Minibinder substitutions against a Bacillota dihydrofolate reductase

Target, dihydrofolate reductase from Bacillota: MNIIAAADKNWGIGKDNRLLDHIPEDMKFFRETTKGKAVIMGKNTFLSFPNQKPLPNRLNIVLTHDESFAAEGISVCKSISDAVELAKKTYSDEDIFFIGGEAVYRDAVPFCDTAYITKIDNKYEADRFLVNFDELQDWSVKCEEMIKCESGLYITFVTYVKNK

Starting design, an 80-residue minibinder: MVYSVKELFRIAIEKVRAGKAKMSDFYDSLKKYDEKEFRELKKLFKEEIEKTEDPEEKKRLKSFYLDVVNSYYKLHYYYD

Folding the sequences together gives this model.
Amino acid sequence: MNIIAAADKNWGIGKDNRLLDHIPEDMKFFRETTKGKAVIMGKNTFLSFPNQKPLPNRLNIVLTHDESFAAEGISVCKSISDAVELAKKTYSDEDIFFIGGEAVYRDAVPFCDTAYITKIDNKYEADRFLVNFDELQDWSVKCEEMIKCESGLYITFVTYVKNK
Amino acid sequence: MVYSVKELFRIAIEKVRAGKAKMSDFYDSLKKYDEKEFRELKKLFKEEIEKTEDPEEKKRLKSFYLDVVNSYYKLHYYYD
Repeated sequence: MNIIAAADKNWGIGKDNRLLDHIPEDMKFFRETTKGKAVIMGKNTFLSFPNQKPLPNRLNIVLTHDESFAAEGISVCKSISDAVELAKKTYSDEDIFFIGGEAVYRDAVPFCDTAYITKIDNKYEADRFLVNFDELQDWSVKCEEMIKCESGLYITFVTYVKNK
Repeated sequence: MVYSVKELFRIAIEKVRAGKAKMSDFYDSLKKYDEKEFRELKKLFKEEIEKTEDPEEKKRLKSFYLDVVNSYYKLHYYYD
């Protein structure tokens, strides 16, 4: 299964339940990579979506222990194992994506063999962080592509894979 | 309802200062704005934040402004 995230030079991923920056090229990559597939997220990540609408054309699974939490167009699970079991009814492992936040990413690493990490060539004030995949001994870079965004910002799309 | 940029700005500032602002009032407008309209809206918010002397009011305005920016980009790039 897959992690997909954007992180700054310090592996920051968010501040006050918001993205660190709004990068159209990365947002397009996220949409194109996950559309037609399954996405698993924490409650706060879902609540950060405008009008609390699920992402269209995807199976949206929200992880929470809040028994009262419900919304139209989502599936709610209490554990990653339950979310994975639900997603696997329709999707293969390569079509299942963990999309955040910090706690979900941390807990998802043992379930994943691939991580699509957009490395942002900047430093932001952050209060949420991703594990540093460059420090994980059982993960390595498969490929990477640097681009210059229209804003002038540099980003690198890095694919990490778990070593066999 | 869809507001012009200046109408949205005026309503939003009034509601933020009254402690009654809700992003849901503005999603329809933000979804319809083009890049020029969004740049104008950002400029109006930045100018108002800079003018605001009260630290707590300034903090509330900054927070709402960041929510406006977040919503604009997500509405335009995540939802077709």

The site comprised a target loop carrying R18, L19 and H22, a helical stretch from P24 to R31, and a mostly loop segment from S48 to R58. The starting binder met it mainly with helix 4 and the tail that follows, while its Y27 reached over from helix 2 to the target's P50 and N51. All structures and binding outcomes here were computed, and none was measured. Each trial made one substitution in the current lead, the best design up to that point, and was compared with it.

Trial 1. In terms of predicted binding, N70->Q was a large improvement over the starting design. The binder's N70, on helix 4, had only grazed the target's H22 and S48. Glutamine rested against the target's R18 and H22 and formed a hydrogen bond to the backbone of L19. It carries the same amide on a chain one carbon longer, and that reach probably let it engage the loop. The variant became the current lead.

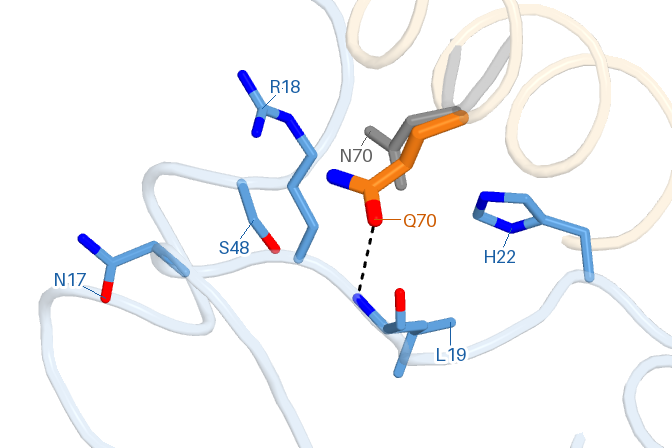
N70->Q with the old side chain in gray, the new one in orange, and target residues including R18, L19 and H22 in blue. Each close-up shows one of several predicted models, with close polar atoms joined by dashes; the discussion ignores those that don't recur across predictions.

Trial 2. The takeaway for Y78->I was that modelled binding deteriorated. Near the end of helix 4, the tyrosine had lain against the target's M27, F30 and L55. Isoleucine kept M27 and F30 but lost L55, and a new contact between the binder's Y73 and the target's P24 did not compensate. A short, branched side chain seemed unable to span this hydrophobic patch. Y78 stayed.

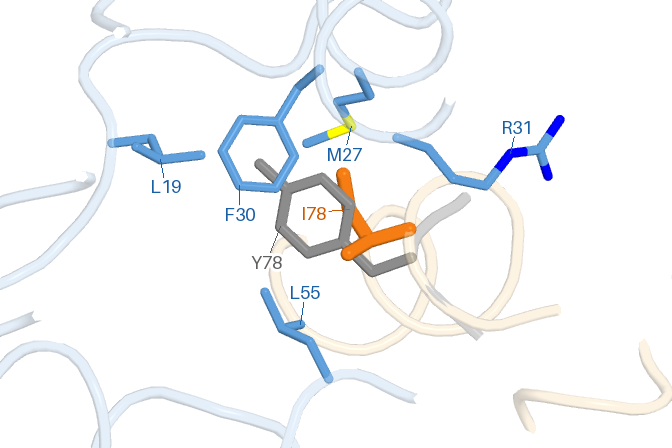
Y78->I beside the target's M27, F30 and L55.

Trial 3. For the L75->N variant, the computed verdict was an impaired binder. Both side chains at this helix 4 position touched the target's P50. The variant even added contacts elsewhere, from the binder's Y27, K74 and Y78 to the target's K53, L19 and R58 respectively, so lost contacts did not explain the result. A polar amide may simply be a poorer partner than leucine for a proline ring. L75 was kept.

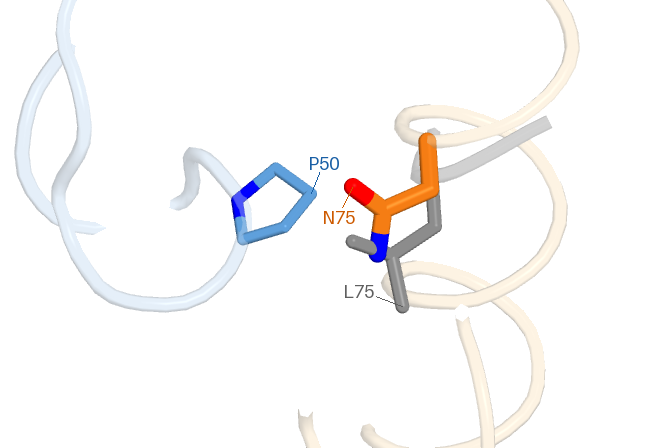
L75->N beside the target's P50.

Trial 4. For predicted binding, Y77->V was a long step backward from the current lead. The tyrosine, on helix 4, had covered P24, M27 and K28 of the target helix. With valine, the binder could not be placed reliably on the target, so there were no new contacts to read. Valine offers much less surface and is less suited to helices, and either could have contributed. The substitution was dropped.

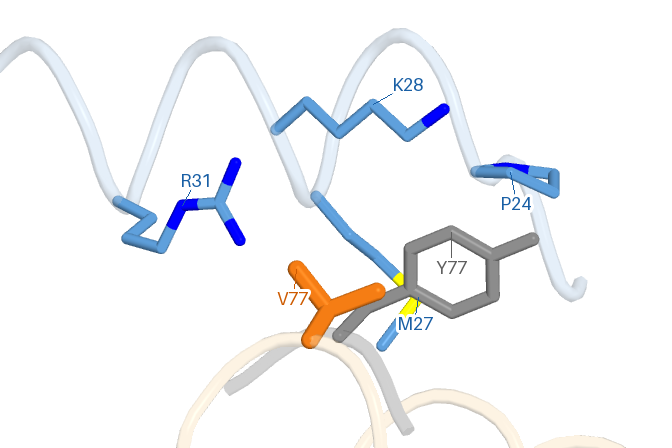
Y77->V near the target's P24, M27, K28 and R31.

Trial 5. With D80->T, modelled binding held steady. The binder's last residue had formed a salt bridge with the target's R31, which threonine only brushed, while the binder's Y73 picked up the target's P24. An ion pair at a flexible chain end may be worth little, since water competes for both charges. The current lead kept D80.

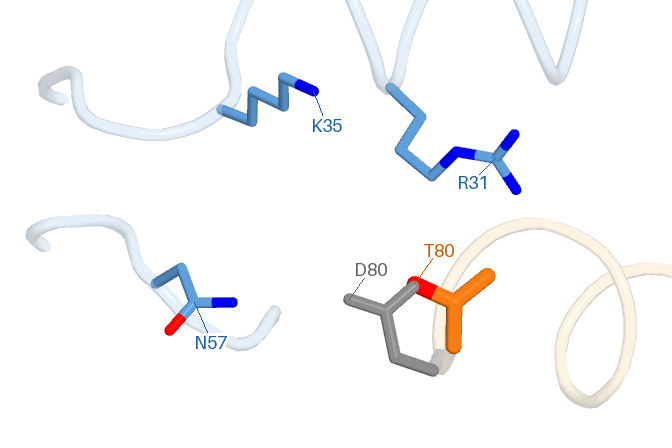
D80->T with the target's R31, K35 and N57.

Trial 6. The prediction for Y78->W was an improved binder. Tryptophan preserved the tyrosine's contacts with the target's M27, F30 and L55 and added a hydrogen bond to the backbone of M27. Nearby, the binder's K74 gained contact with the target's L19, and its Y79 with P54. The indole probably suited this patch because it combines a broad hydrophobic face with an NH that can donate to a backbone carbonyl. This variant, carrying Q70 and W78, became the current lead.

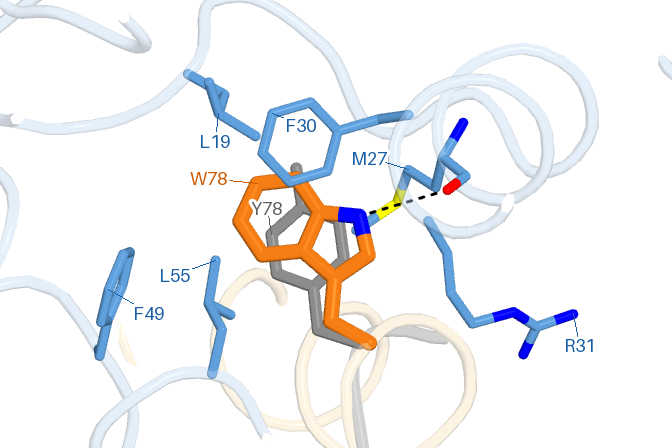
Y78->W among target residues including M27, F30 and L55.

Trial 7. In computed binding, D67->S fell far behind the current lead. The aspartate on helix 4 had made a salt bridge with the target's R18, and the serine variant had no dependable modelled placement. Serine is shorter and uncharged, so the likely cause was the loss of that pairing. Unlike the terminal salt bridge, this one sat among other binder residues touching the same arginine, which may have made it more valuable. D67 was retained.

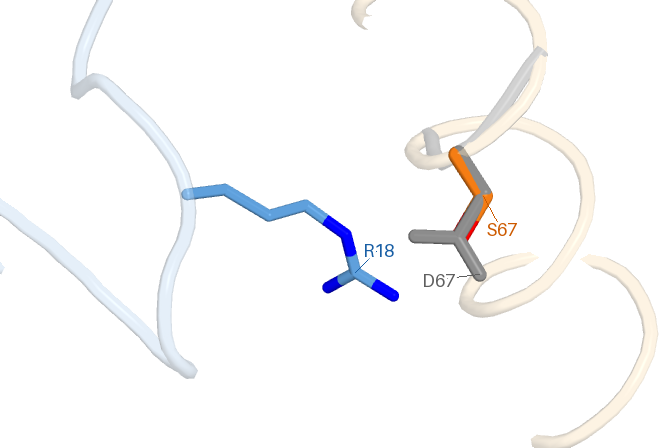
D67->S, with the variant laid onto the earlier design's pose, beside the target's R18.

Trial 8. The upshot of L66->H was weaker predicted binding. Leucine on helix 4 had leaned against the target's R18, and histidine did too, leaving no change in contacts to account for the decline. Leucine may fit the aliphatic stem of arginine better than a polar ring does. L66 stayed.

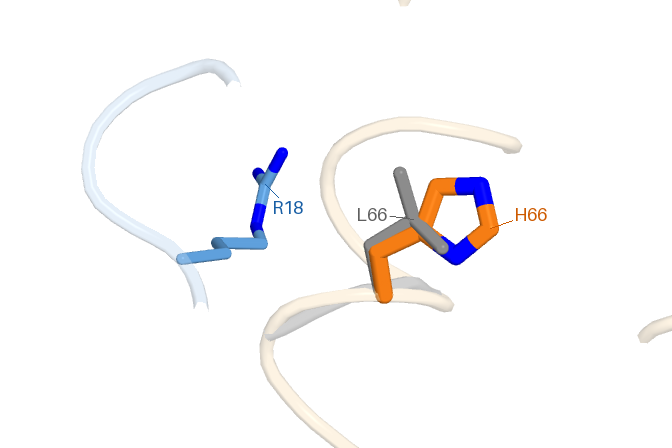
L66->H next to the target's R18.

Trial 9. The E53->K variant was computed to be an equivalent binder. This position lay in a binder loop, and neither glutamate nor lysine made lasting contact with the target. That separation probably explained why even a charge reversal went unnoticed. The substitution was not carried forward.

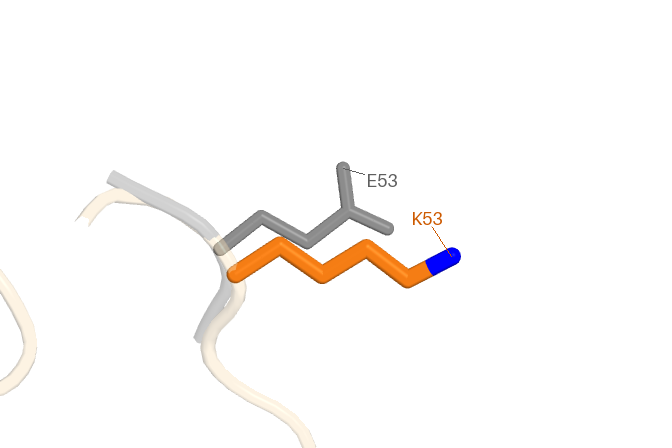
E53->K, with no target residue close enough to be drawn.

Trial 10. In terms of modelled binding, Y77->F was neither a gain nor a loss. Phenylalanine covered the target's P24, M27 and K28 just as tyrosine had, and the hydrogen bond from this residue's backbone to the target's R31 persisted. Together with the valine result, this suggested that the ring mattered and the hydroxyl was dispensable. The current lead kept Y77.

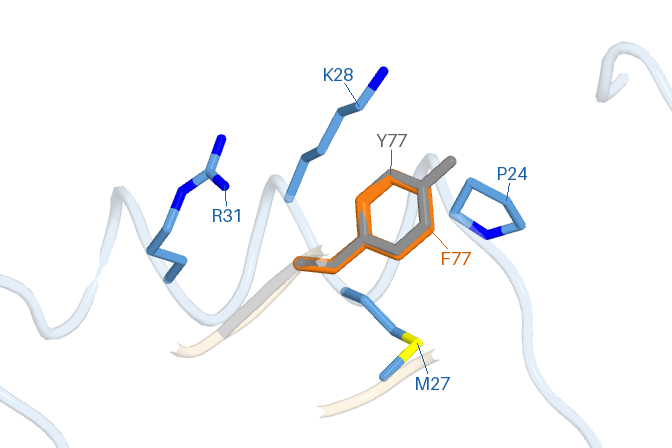
Y77->F against the target's P24, M27, K28 and R31.

Trial 11. The takeaway for V69->L was that predicted binding stayed about level. Valine on helix 4 had only skimmed the target's H22, and the longer leucine did no more. A hydrogen bond appeared between the backbone of the binder's W78 and the target's R58, without evident benefit. Position 69 seemed too peripheral for the added bulk to count, and V69 remained.

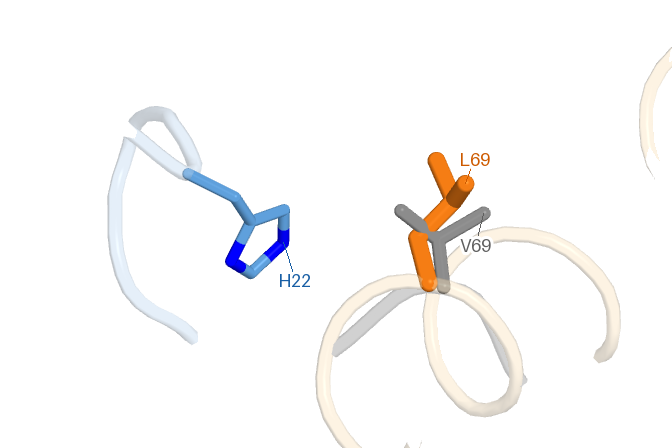
V69->L near the target's H22.

Trial 12. For W78->F, the modelled verdict was a poorer binder. Phenylalanine still reached the target's M27, F30 and L55 but could not make the hydrogen bond to the M27 backbone. The binder's Y27 also lost its hydrogen bond to the target's N51 backbone, while its K74 and Y79 lost touch with L19 and P54 respectively. Tryptophan's advantage therefore probably came from its donor, its larger size or both, and may have extended to seating its neighbors. W78 was kept.

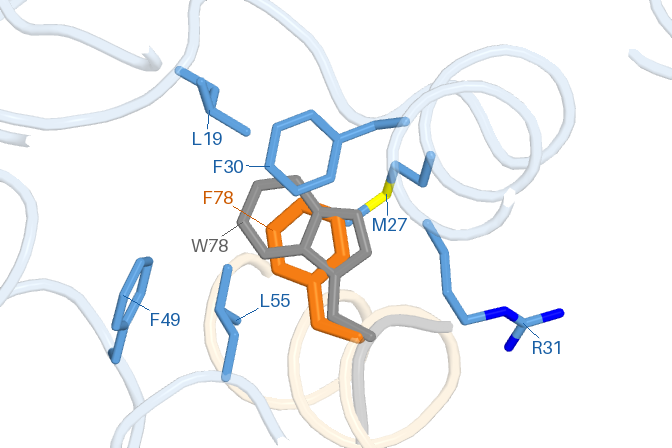
W78->F among target residues including M27, F30 and L55.

Trial 13. In predicted binding, S63->H was a step backward from the current lead. The serine on helix 4 had hydrogen bonded to the target's R18 through both its backbone and its side chain. Histidine preserved only the backbone interaction, presumably because its bulkier ring could not put an acceptor where the hydroxyl had been. S63 stayed.

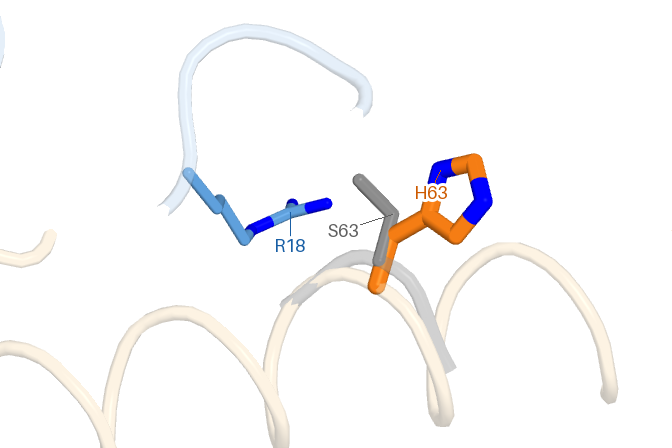
S63->H beside the target's R18.

Trial 14. With Y79->V, computed binding deteriorated sharply. From the binder's tail, the tyrosine had stretched along the target's P50, K53, P54, L55 and P56 and hydrogen bonded to the K53 backbone. Valine reached only P56. The binder's neighboring W78 also lost its contact with the target's L55 and its hydrogen bond to M27, although Y73 gained P24. The long aromatic side chain appeared both to grip this proline-rich loop and to steady the tryptophan. Y79 was retained.

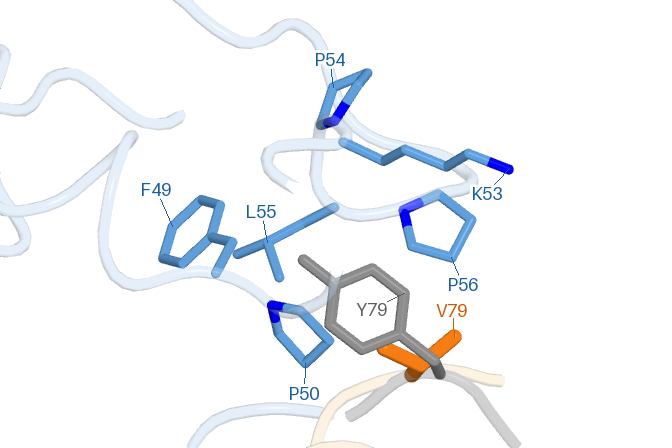
Y79->V along the target's P50, K53, P54, L55 and P56.

Trial 15. The Q70->H variant was predicted to be an impaired binder. Histidine kept the contact with the target's R18 and the hydrogen bond to the L19 backbone, but lay against L19 and D21 instead of H22. The binder's V69 gained contact with the target's H22, and its K74 lost L19. These exchanges gave no clear explanation, though a long, flexible amide may fit the loop better than either a rigid ring or the shorter asparagine. Q70 stayed.

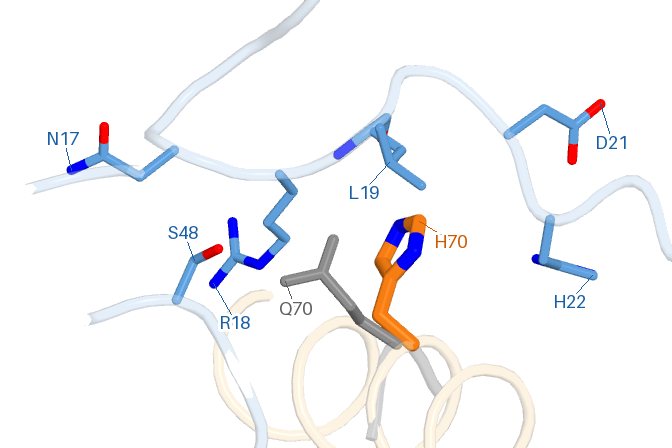
Q70->H beside target residues including R18, L19, D21 and H22.

Trial 16. As far as modelled binding went, S24->A left the design about even with the current lead. The serine on helix 2 had made only glancing contact with the target's N51, and alanine had no persistent partner. The hydroxyl apparently contributed little at this edge of the interface. The substitution was not adopted.

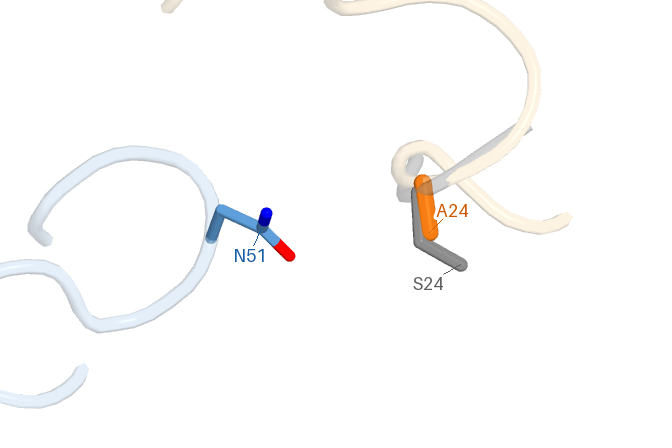
S24->A near the target's N51.

Trial 17. The upshot of K74->M was that predicted binding improved. The lysine on helix 4 had touched the target's L19 and P50 and hydrogen bonded to the side chain and backbone of S48. Methionine gave up those bonds, kept L19 and P50, and added F49, while the binder's Q70 gained a hydrogen bond to the target's H22. Among these nonpolar residues, an uncharged chain of similar length probably avoided the cost of stripping water from a charge. The variant became the current lead.

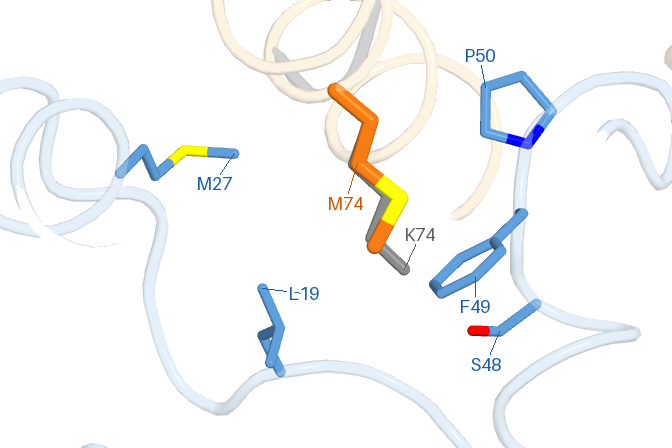
K74->M among the target's L19, M27, S48, F49 and P50.

The best design overall carried N70->Q, Y78->W and K74->M. It was predicted to bind far better than the starting design, and its interface was modelled with confidence.

Final design: MVYSVKELFRIAIEKVRAGKAKMSDFYDSLKKYDEKEFRELKKLFKEEIEKTEDPEEKKRLKSFYLDVVQSYYMLHYWYD

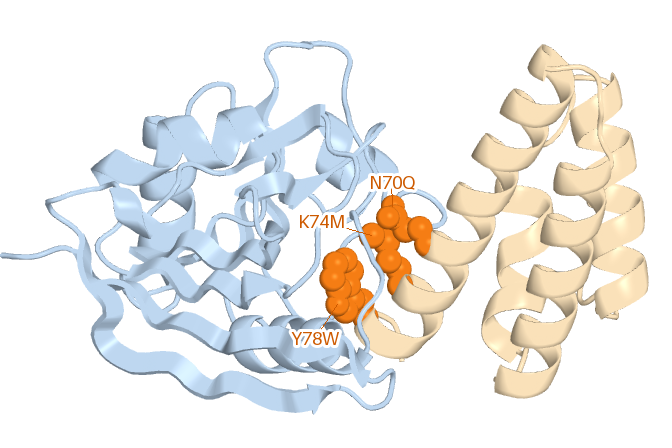
The whole final complex, with the target in pale blue, the binder in pale orange and the side chains that differ from the start as orange spheres.

For this target, the predictions favored large aromatic side chains at the binder's C-terminal end: tyrosine or phenylalanine at 77 against the target helix, tryptophan at 78 across the target's M27, F30 and L55, and tyrosine at 79 along its proline-rich loop. Just before these, they favored nonpolar residues, with methionine at 74 among the target's L19, F49 and P50 and leucine at 75 against P50. Around the target's R18, they favored a small hydrogen-bonding serine at binder position 63, leucine at 66, a negatively charged aspartate at 67, and a glutamine at 70 long enough to reach the target's L19 backbone and H22. The binder's Y27 and Y73 also made contact but were never varied.

The costliest changes in the models were shrinking binder position 77 or 79 to valine and replacing the charge at 67 with serine. The predictions also disfavored smaller side chains at 78, asparagine at 70 or 75, lysine at 74, and histidine at 63, 66 or 70. Positions 24, 53, 69 and 80 tolerated the substitutions tried, with no predicted gain.